# Recognition of an N-acetyltransferase domain by a nanobody

A phenylalanine sits in a loop of the target, an N-acetyltransferase domain-containing protein. With an isoleucine from a strand and a histidine from a helix, it forms a largely nonpolar patch bordered by polar and charged residues. The binder modelled against this site is a nanobody (VHH). Every complex described here is a predicted structure, and every effect on binding is computed rather than measured.

Target sequence: MITYEIARNYDIEKIIEVFESSGIIRPTKEKERIRSMFENANLIYFAYNNGELIGLARCVTDFSYCCYLSDLAVKKEYQKQGVGKKLIEKVREHIGEKVSLILLAANSAMNYYPKIDFEKADNAFIIKRKS

Starting nanobody: EVQLVESGGGQVETGGSLRLSCQASGSLSTFFWMAWFRQRPGKEREFVATIVISSGVTTYGSSVKGRFTISRDNAKSTVYLQMNSLKPEDTAVYYCYAQARGYVSWGQGTQVTVSS

A model of the two together, with the target as the first chain:
Amino acid sequence: MITYEIARNYDIEKIIEVFESSGIIRPTKEKERIRSMFENANLIYFAYNNGELIGLARCVTDFSYCCYLSDLAVKKEYQKQGVGKKLIEKVREHIGEKVSLILLAANSAMNYYPKIDFEKADNAFIIKRKS
Amino acid sequence: EVQLVESGGGQVETGGSLRLSCQASGSLSTFFWMAWFRQRPGKEREFVATIVISSGVTTYGSSVKGRFTISRDNAKSTVYLQMNSLKPEDTAVYYCYAQARGYVSWGQGTQVTVSS
Repeated sequence: MITYEIARNYDIEKIIEVFESSGIIRPTKEKERIRSMFENANLIYFAYNNGELIGLARCVTDFSYCCYLSDLAVKKEYQKQGVGKKLIEKVREHIGEKVSLILLAANSAMNYYPKIDFEKADNAFIIKRKS
Repeated sequence: EVQLVESGGGQVETGGSLRLSCQASGSLSTFFWMAWFRQRPGKEREFVATIVISSGVTTYGSSVKGRFTISRDNAKSTVYLQMNSLKPEDTAVYYCYAQARGYVSWGQGTQVTVSS
């Protein structure tokens, strides 16, 4: 049974397993960098299958205007089962209707997010990180 | 780490009111936001209400909006949940939650029972 819960603690080893299984590119060889990412985010939901961490949504938000969904990752064997959609639903309910939910989609996910209510933003600009 | 202790739970009739309190062991200013979650019988823990500590901005779950009010008293290091127009489906253990930089705190929970 899959459950969706606000984060209770940050098991960095298990988080790295989710990133690596999901195919999302994150600096999983730099454990202290991963720890810093989670310690400095302020809204995180986890998905569990019978106590196993299988997915996550990590956000930074002011709860007033904007929420940046930086990581949406689901272990490969649990993909395409609605886990990502449920994680997003939990985030949306928590931030409310006055807050924009913003993300940068991987190329492989460009067709996924419009199916779950995201509209494409043609006015976004990025200065990419170098590493 | 800051401890959270809930109080104010109990039994009340349908249509009644209760006020929950969550006392923090230190200043509320150490938190980004605090919230109430609840766990109804046989259900997973669900979001009820959030208050951003610095700004006072609040957000509510759809099932409680208009009936519940979250508030805070910084001088008493306490967050409240005023629950009005209670229904049997509000019966749950209510948990106080706080998000800080690098850690979270949960209270032990307080039981609210709404009888018909």

Residues are numbered sequentially along each chain, without an antibody numbering scheme. Each mutant is made from, and compared with, the parent sequence, meaning the best design up to that point.

## 1. Trp33 to Leu and Thr50 to Phe

The binder's Trp33, in CDR1, lies against the target's Ile6, Phe63 and His94 and hydrogen-bonds to the backbone of Asn42. Thr50, in CDR2, hydrogen-bonds to the same histidine. The mutant with Leu33 and Phe50 is predicted to be by far the weaker binder.

No reliable binding arrangement emerges. Leucine lacks the indole's broad face and hydrogen-bond donor, and phenylalanine lacks the threonine hydroxyl, so either replacement could be responsible.

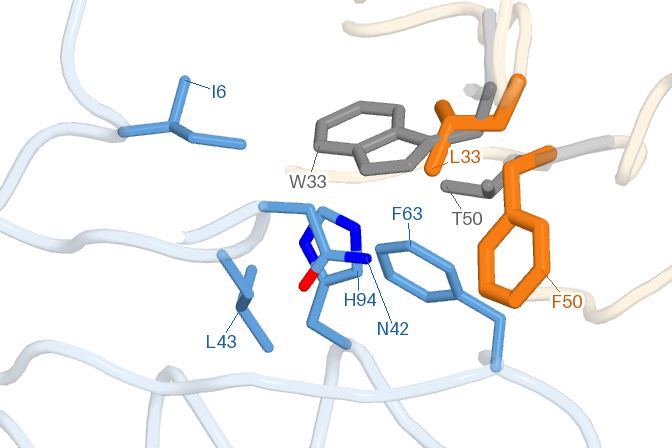
Trp33 to Leu and Thr50 to Phe, with old side chains in gray, new ones in orange, and target residues Ile6, Asn42, Leu43, Phe63 and His94 in blue. Only one of the repeated predictions is pictured each time, with dashes for its possible hydrogen bonds; some don't hold up in repeat predictions, and the text doesn't count them.

## 2. Phe32 to Ser and Trp33 to Arg

Phe32 of CDR1 rests on target Asn42, beside Trp33 and its contacts with the nonpolar patch. Following their replacement by serine and arginine, respectively, the nanobody is expected to bind much more weakly.

The complex is too uncertain to assign contacts. Losing two adjacent rings and bringing a charge to a nonpolar surface are both plausible costs, which this mutant cannot separate.

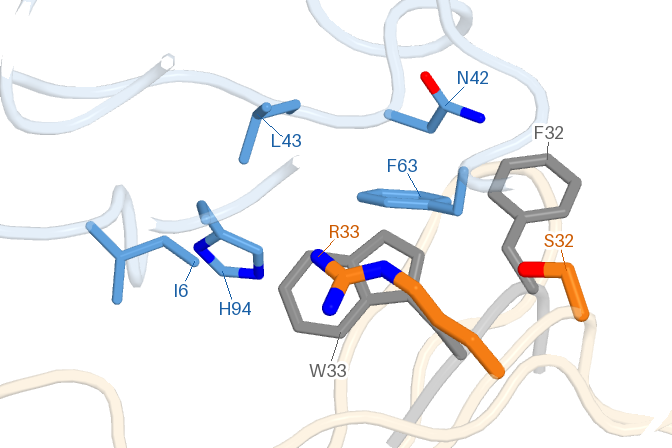
Phe32 to Ser and Trp33 to Arg, with target Ile6, Asn42, Leu43, Phe63 and His94.

## 3. Tyr97 to Arg

Tyr97 of CDR3 touches target Ile6 and hydrogen-bonds to the backbone of Ala7. The arginine mutant should, by prediction, bind less tightly than the parent sequence.

Arginine keeps both interactions, so the contacts do not explain the loss. A flexible, charged chain may be a poorer neighbour for isoleucine than a ring is.

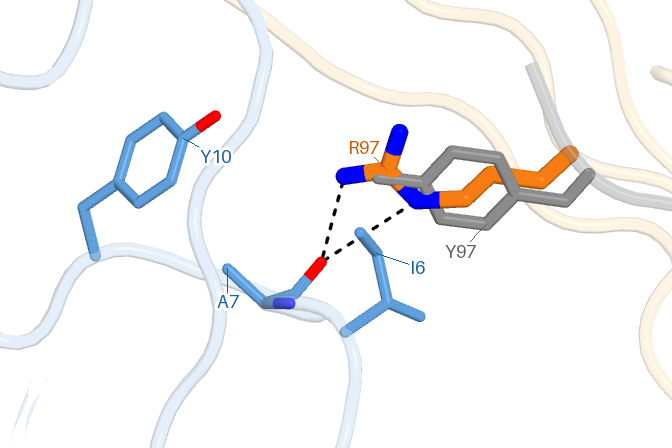
Tyr97 to Arg, with target Ile6, Ala7 and Tyr10.

## 4. Phe32 to Tyr

This replacement adds a hydroxyl to the ring that lies on target Asn42. Introducing it leaves the computed affinity about the same, and the parent sequence is retained.

Tyrosine meets the same asparagine and finds no new partner, which suggests that the hydroxyl is tolerated but unused.

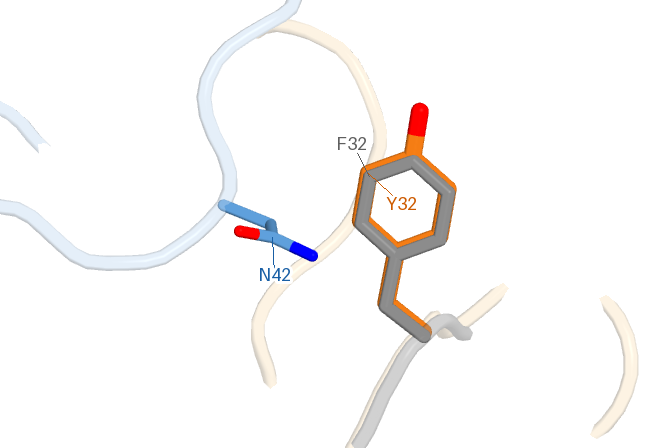
Phe32 to Tyr, beside target Asn42.

## 5. Val52 to Lys

Val52 of CDR2 makes a nonpolar contact with target Phe63. In the model, lysine here appears to leave the nanobody far worse at binding.

The mutant cannot be placed on the target with confidence. A long, charged side chain is probably costly to fit and desolvate where compact valine meets the ring.

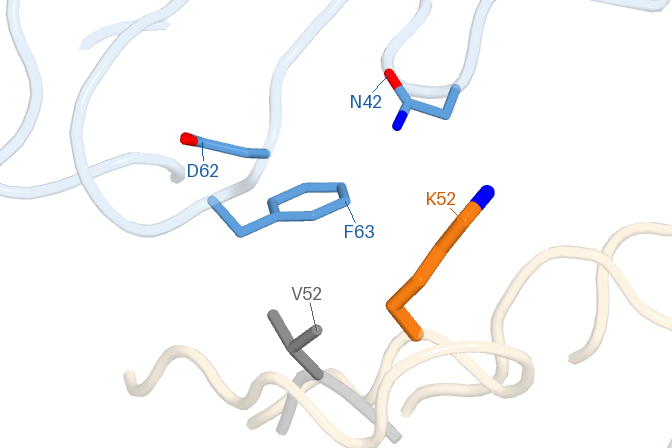
Val52 to Lys, with target Asn42, Asp62 and Phe63.

## 6. Phe32 to Trp

The binder's phenyl ring on target Asn42 now becomes an indole. Predicted affinity rises above that of the parent sequence, and Trp32 is carried forward.

Tryptophan spans both Asn40 and Asn42 of the target, while the binder's Val57 gains contacts with target Phe63 and Ser64. Since tyrosine makes no clear difference, the benefit likely comes from a wider aromatic face, a surface against which flat amide groups can lie.

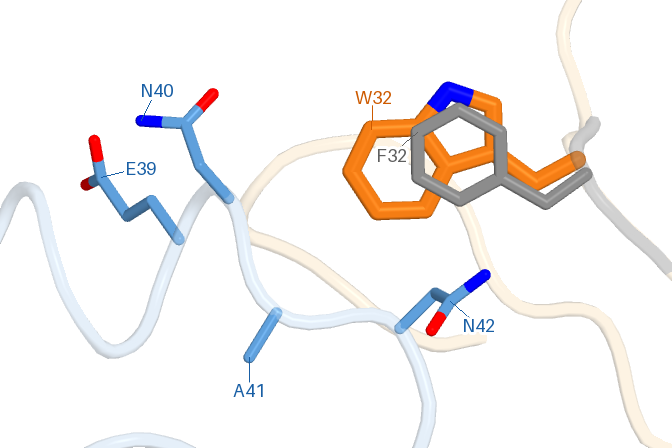
Phe32 to Trp, with target Glu39, Asn40, Ala41 and Asn42.

## 7. Gln99 to Asp

Gln99 of CDR3 hydrogen-bonds to target Tyr10. Built from the new parent sequence, the aspartate mutant is modelled as the weaker binder.

Asp99 loses that bond and only grazes target Asn42. New contacts from the binder's Trp32 and Trp33, to target Ala41 and Asn42 respectively, do not compensate. The shorter side chain probably leaves a charge at the interface without a partner.

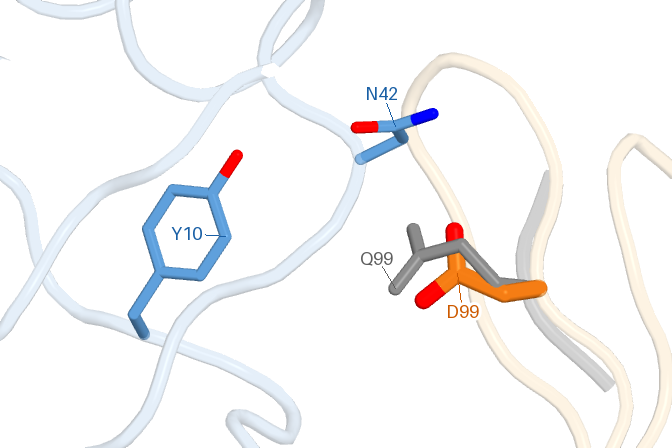
Gln99 to Asp, with target Tyr10 and Asn42.

## 8. Val104 to Glu

Val104 of CDR3 sits against target Arg8. Following its replacement by glutamate, the nanobody is predicted to bind far more weakly.

A salt bridge might seem available, yet no dependable complex forms in the model. The longer, charged side chain may hinder the approach of CDR3 to this target loop. An opposite charge nearby does not guarantee a usable geometry.

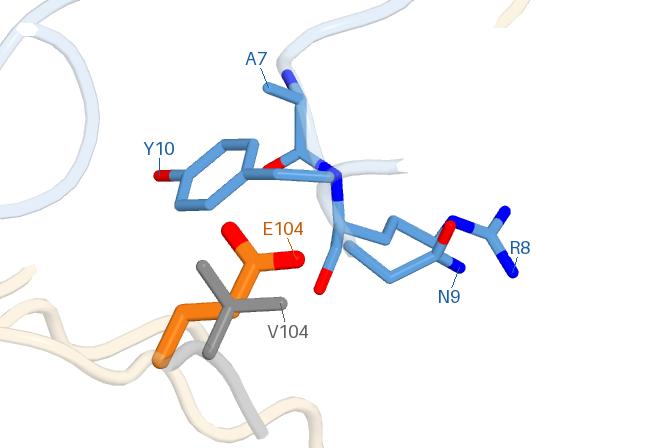
Val104 to Glu, with target Ala7, Arg8, Asn9 and Tyr10.

## 9. Val52 to Leu and Tyr97 to Arg

The binder's Val52 touches target Phe63, and its Tyr97 engages target Ile6 and the Ala7 backbone. The double mutant is expected to bind much less tightly than the parent sequence.

Both new residues keep these partners, but binder Val57 loses target Phe63 and Ser64. Arg97 alone costs less in mutant 3, so the bulkier leucine may add to the harm by shifting CDR2, although the two mutants have different parents.

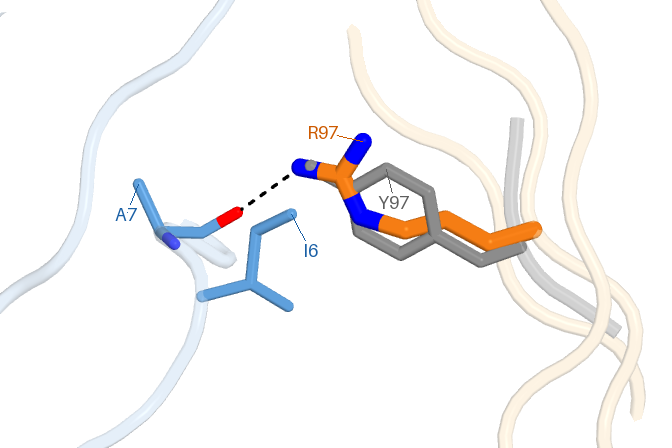
The Tyr97 to Arg replacement, with target Ile6 and Ala7.

## 10. Val57 to Phe and Arg101 to Thr

Val57 of CDR2 contacts target Phe63 and Ser64. Arg101 of CDR3 forms a salt bridge with target Glu39 and a hydrogen bond with Asn40. Introducing Phe57 and Thr101 sharply lowers the computed affinity.

Phe57 touches target Phe63 and Lys98, while Thr101 scarcely reaches the arginine's partners. Binder Trp32 loses target Asn40 and binder Thr59 loses its bond to the His94 backbone, though Gln99 gains contact with target Asn42. The missing salt bridge is a likely contributor, but neither replacement is tested alone.

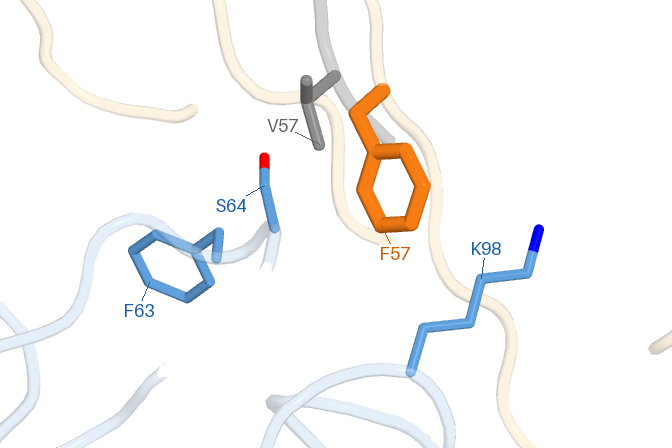
The Val57 to Phe replacement, with target Phe63, Ser64 and Lys98.

## 11. Trp33 to Ser

Here the only change is to the indole that bridges target Ile6, Phe63, His94 and the Asn42 backbone. In the model, serine leaves the nanobody much worse at binding.

Ser33 has no persistent contact with the target. In CDR2, Thr50 and Thr59 lose their bonds to target His94, and Val57 leaves Phe63. Binder Gln99 picks up contacts with target Asn42 without rescuing the complex. The tryptophan thus appears both to cover the patch and to seat its neighbours.

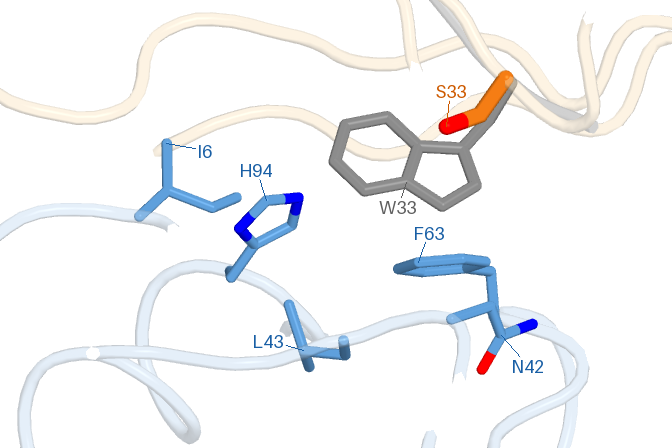
Trp33 to Ser, with target Ile6, Asn42, Leu43, Phe63 and His94.

## 12. Val52 to Thr and Arg101 to Tyr

These replacements affect the binder's valine on target Phe63 and its arginine paired with target Glu39 and Asn40. Predicted affinity sinks far below that of the parent sequence.

The model gives no trustworthy placement. Threonine brings a hydroxyl to a nonpolar contact and tyrosine cannot form the salt bridge, so either or both may matter.

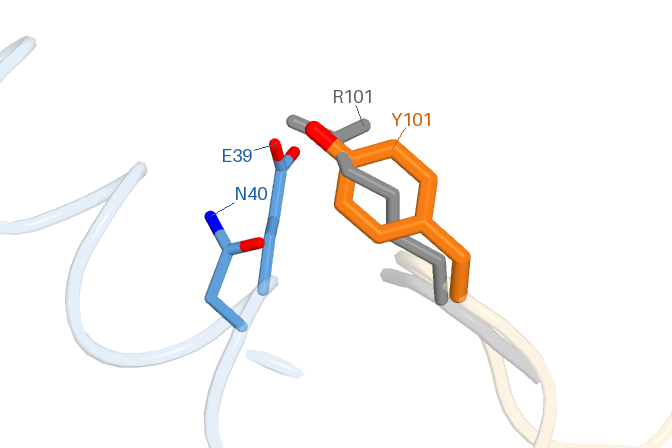
The Arg101 to Tyr replacement, with target Glu39 and Asn40.

## 13. Thr50 to Asn and Tyr103 to His

The binder's Thr50 hydrogen-bonds to target His94, whereas Tyr103 of CDR3 only brushes target Tyr10. The mutant with Asn50 and His103 is predicted to be the stronger binder and becomes the parent sequence.

Asn50 keeps the hydrogen bond and also lies against His94, while His103 remains peripheral, near target Arg8 and Tyr10. Binder Arg101 and Val104 gain packing with target Glu39 and Ala7, respectively. Binder Val57, Tyr97 and Trp106 lose their respective contacts with Ser64, Ala7 and Ile6. A closer fit to His94 is a plausible reason for the gain, though this pair alone cannot establish it.

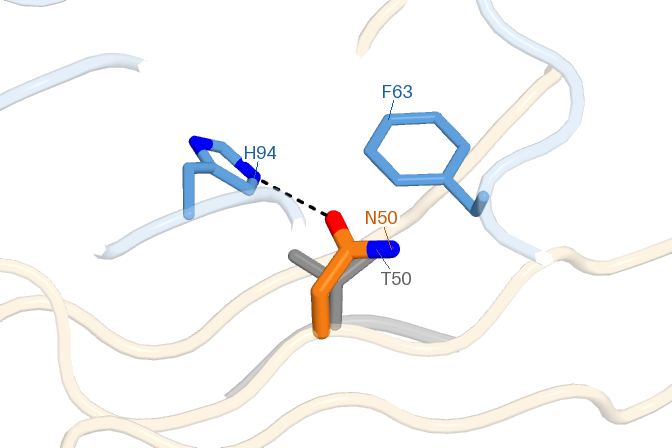
The Thr50 to Asn replacement, with target Phe63 and His94.

## 14. Thr59 to Arg

Thr59 of CDR2 hydrogen-bonds to the backbone of target His94 and touches Ile95. Following its replacement by arginine, modelled binding is weaker.

Arg59 bonds to the backbones of target Phe63 and Ile95, and binder Tyr97 and Trp106 recover their lost contacts. However, binder Asn50 trades His94 for Phe63, and framework Phe47 loses target Glu93. The long side chain seems to gain its bonds at the expense of the fit against the target helix.

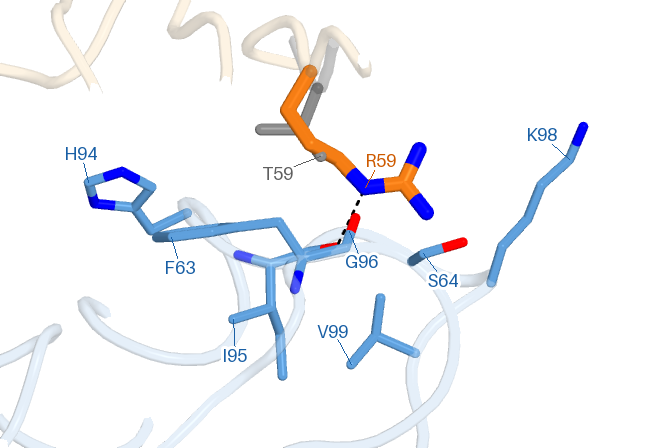
Thr59 to Arg, with target residues including Phe63, Ser64, His94 and Ile95.

## 15. Trp32 to Ser and Arg101 to Leu

The binder's Trp32 covers target Asn40 and Asn42, and its Arg101 holds Glu39 and Asn40. With serine and leucine in their places, the nanobody is expected to bind far less tightly.

Ser32 makes no lasting contact. Leu101 touches both asparagines but cannot pair with the glutamate, and framework Ser62 loses a hydrogen bond to target Glu93. Framework Glu44 gains some packing with target Tyr4. The loss probably reflects removal of the ring, the charge or both from the same stretch of target.

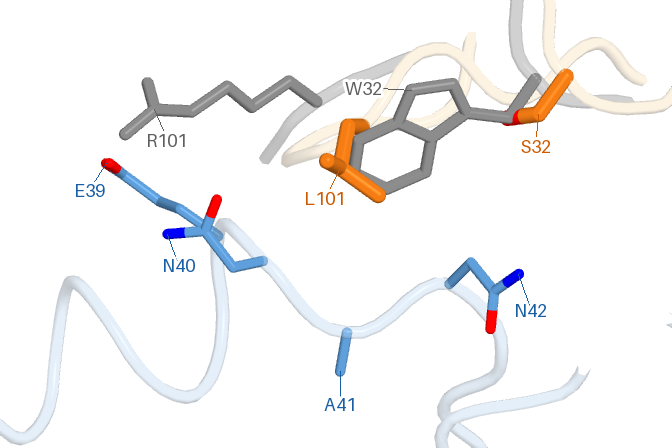
Trp32 to Ser and Arg101 to Leu, with target Glu39, Asn40, Ala41 and Asn42.

## 16. Val104 to Gly

In the current parent sequence, Val104 touches target Ala7 and shares a backbone-to-backbone hydrogen bond with Arg8. Introducing glycine raises the computed affinity, and the replacement is kept.

Gly104 retains that bond, and its backbone makes another to Arg8. Binder Tyr97 and Trp106 regain the target's Ala7 backbone and Ile6, while Gln99 loses its bond to target Tyr10. Removing the side chain probably lets the main chain settle closer, which also fits the poor result with glutamate.

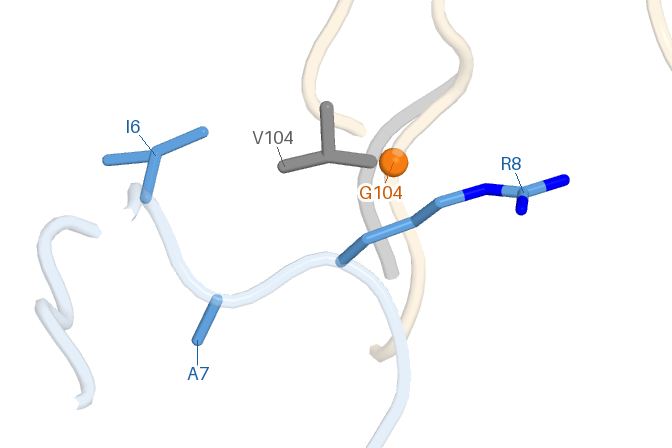
Val104 to Gly, with target Ile6, Ala7 and Arg8.

## 17. His103 to Tyr

The binder's His103 has only glancing contact with target Arg8, Asn9 and Tyr10. In the model, restoring tyrosine leaves binding about level, so the parent sequence keeps histidine.

Tyr103 is similarly peripheral, although binder Val57 regains target Ser64. This indifference points to Asn50 as the source of the gain in mutant 13, with the caution that neighbouring position 104 has since changed.

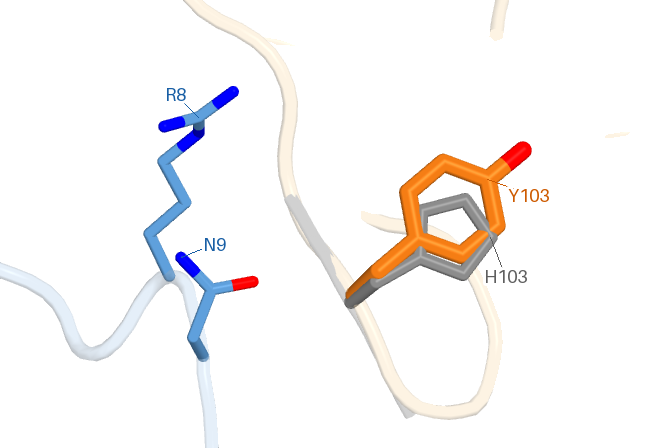
His103 to Tyr, with target Arg8 and Asn9.

## What the target asks of a binder

The best design is mutant 16, which carries Phe32 to Trp, Thr50 to Asn, Tyr103 to His and Val104 to Gly. Its interface is modelled with confidence, and it is predicted to bind much more strongly than the starting nanobody.

Final sequence: EVQLVESGGGQVETGGSLRLSCQASGSLSTFWWMAWFRQRPGKEREFVANIVISSGVTTYGSSVKGRFTISRDNAKSTVYLQMNSLKPEDTAVYYCYAQARGHGSWGQGTQVTVSS

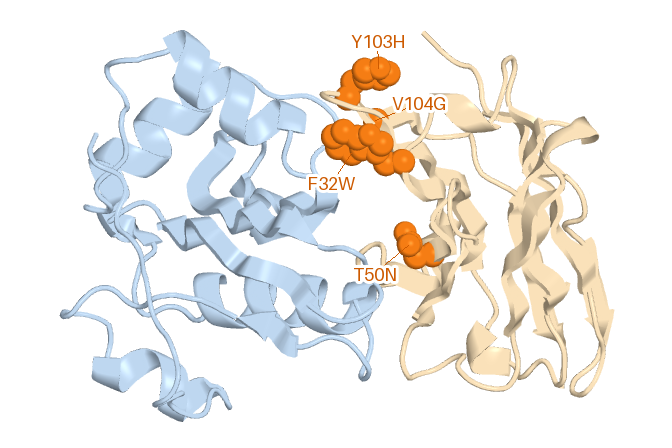
The whole final complex, with the target in pale blue, the binder in pale orange and the side chains that differ from the start as orange spheres.

At the centre, the predictions favor tryptophan at binder position 33, spanning target Ile6, Phe63 and His94. Around it they favor compact valine at 52 against Phe63, tyrosine at 97 against Ile6, and small neutral hydrogen-bonding residues, Asn50 and Thr59, against His94. The framework rings of Phe37, Phe47 and Trp106 extend this surface, though no mutant tests them.

At the rim, they favor a broad ring at binder position 32 over target Asn40 and Asn42, and glycine at 104 for backbone bonding to target Arg8. Arginine at 101, paired with target Glu39, also appears worth keeping, although that evidence comes only from double mutants. Position 103 accepts histidine or tyrosine.

The predictions disfavor shrinking Trp33 and introducing the charged residues Lys52, Arg59, Arg97, Asp99 or Glu104 into the binder, even where a complementary charge lies nearby.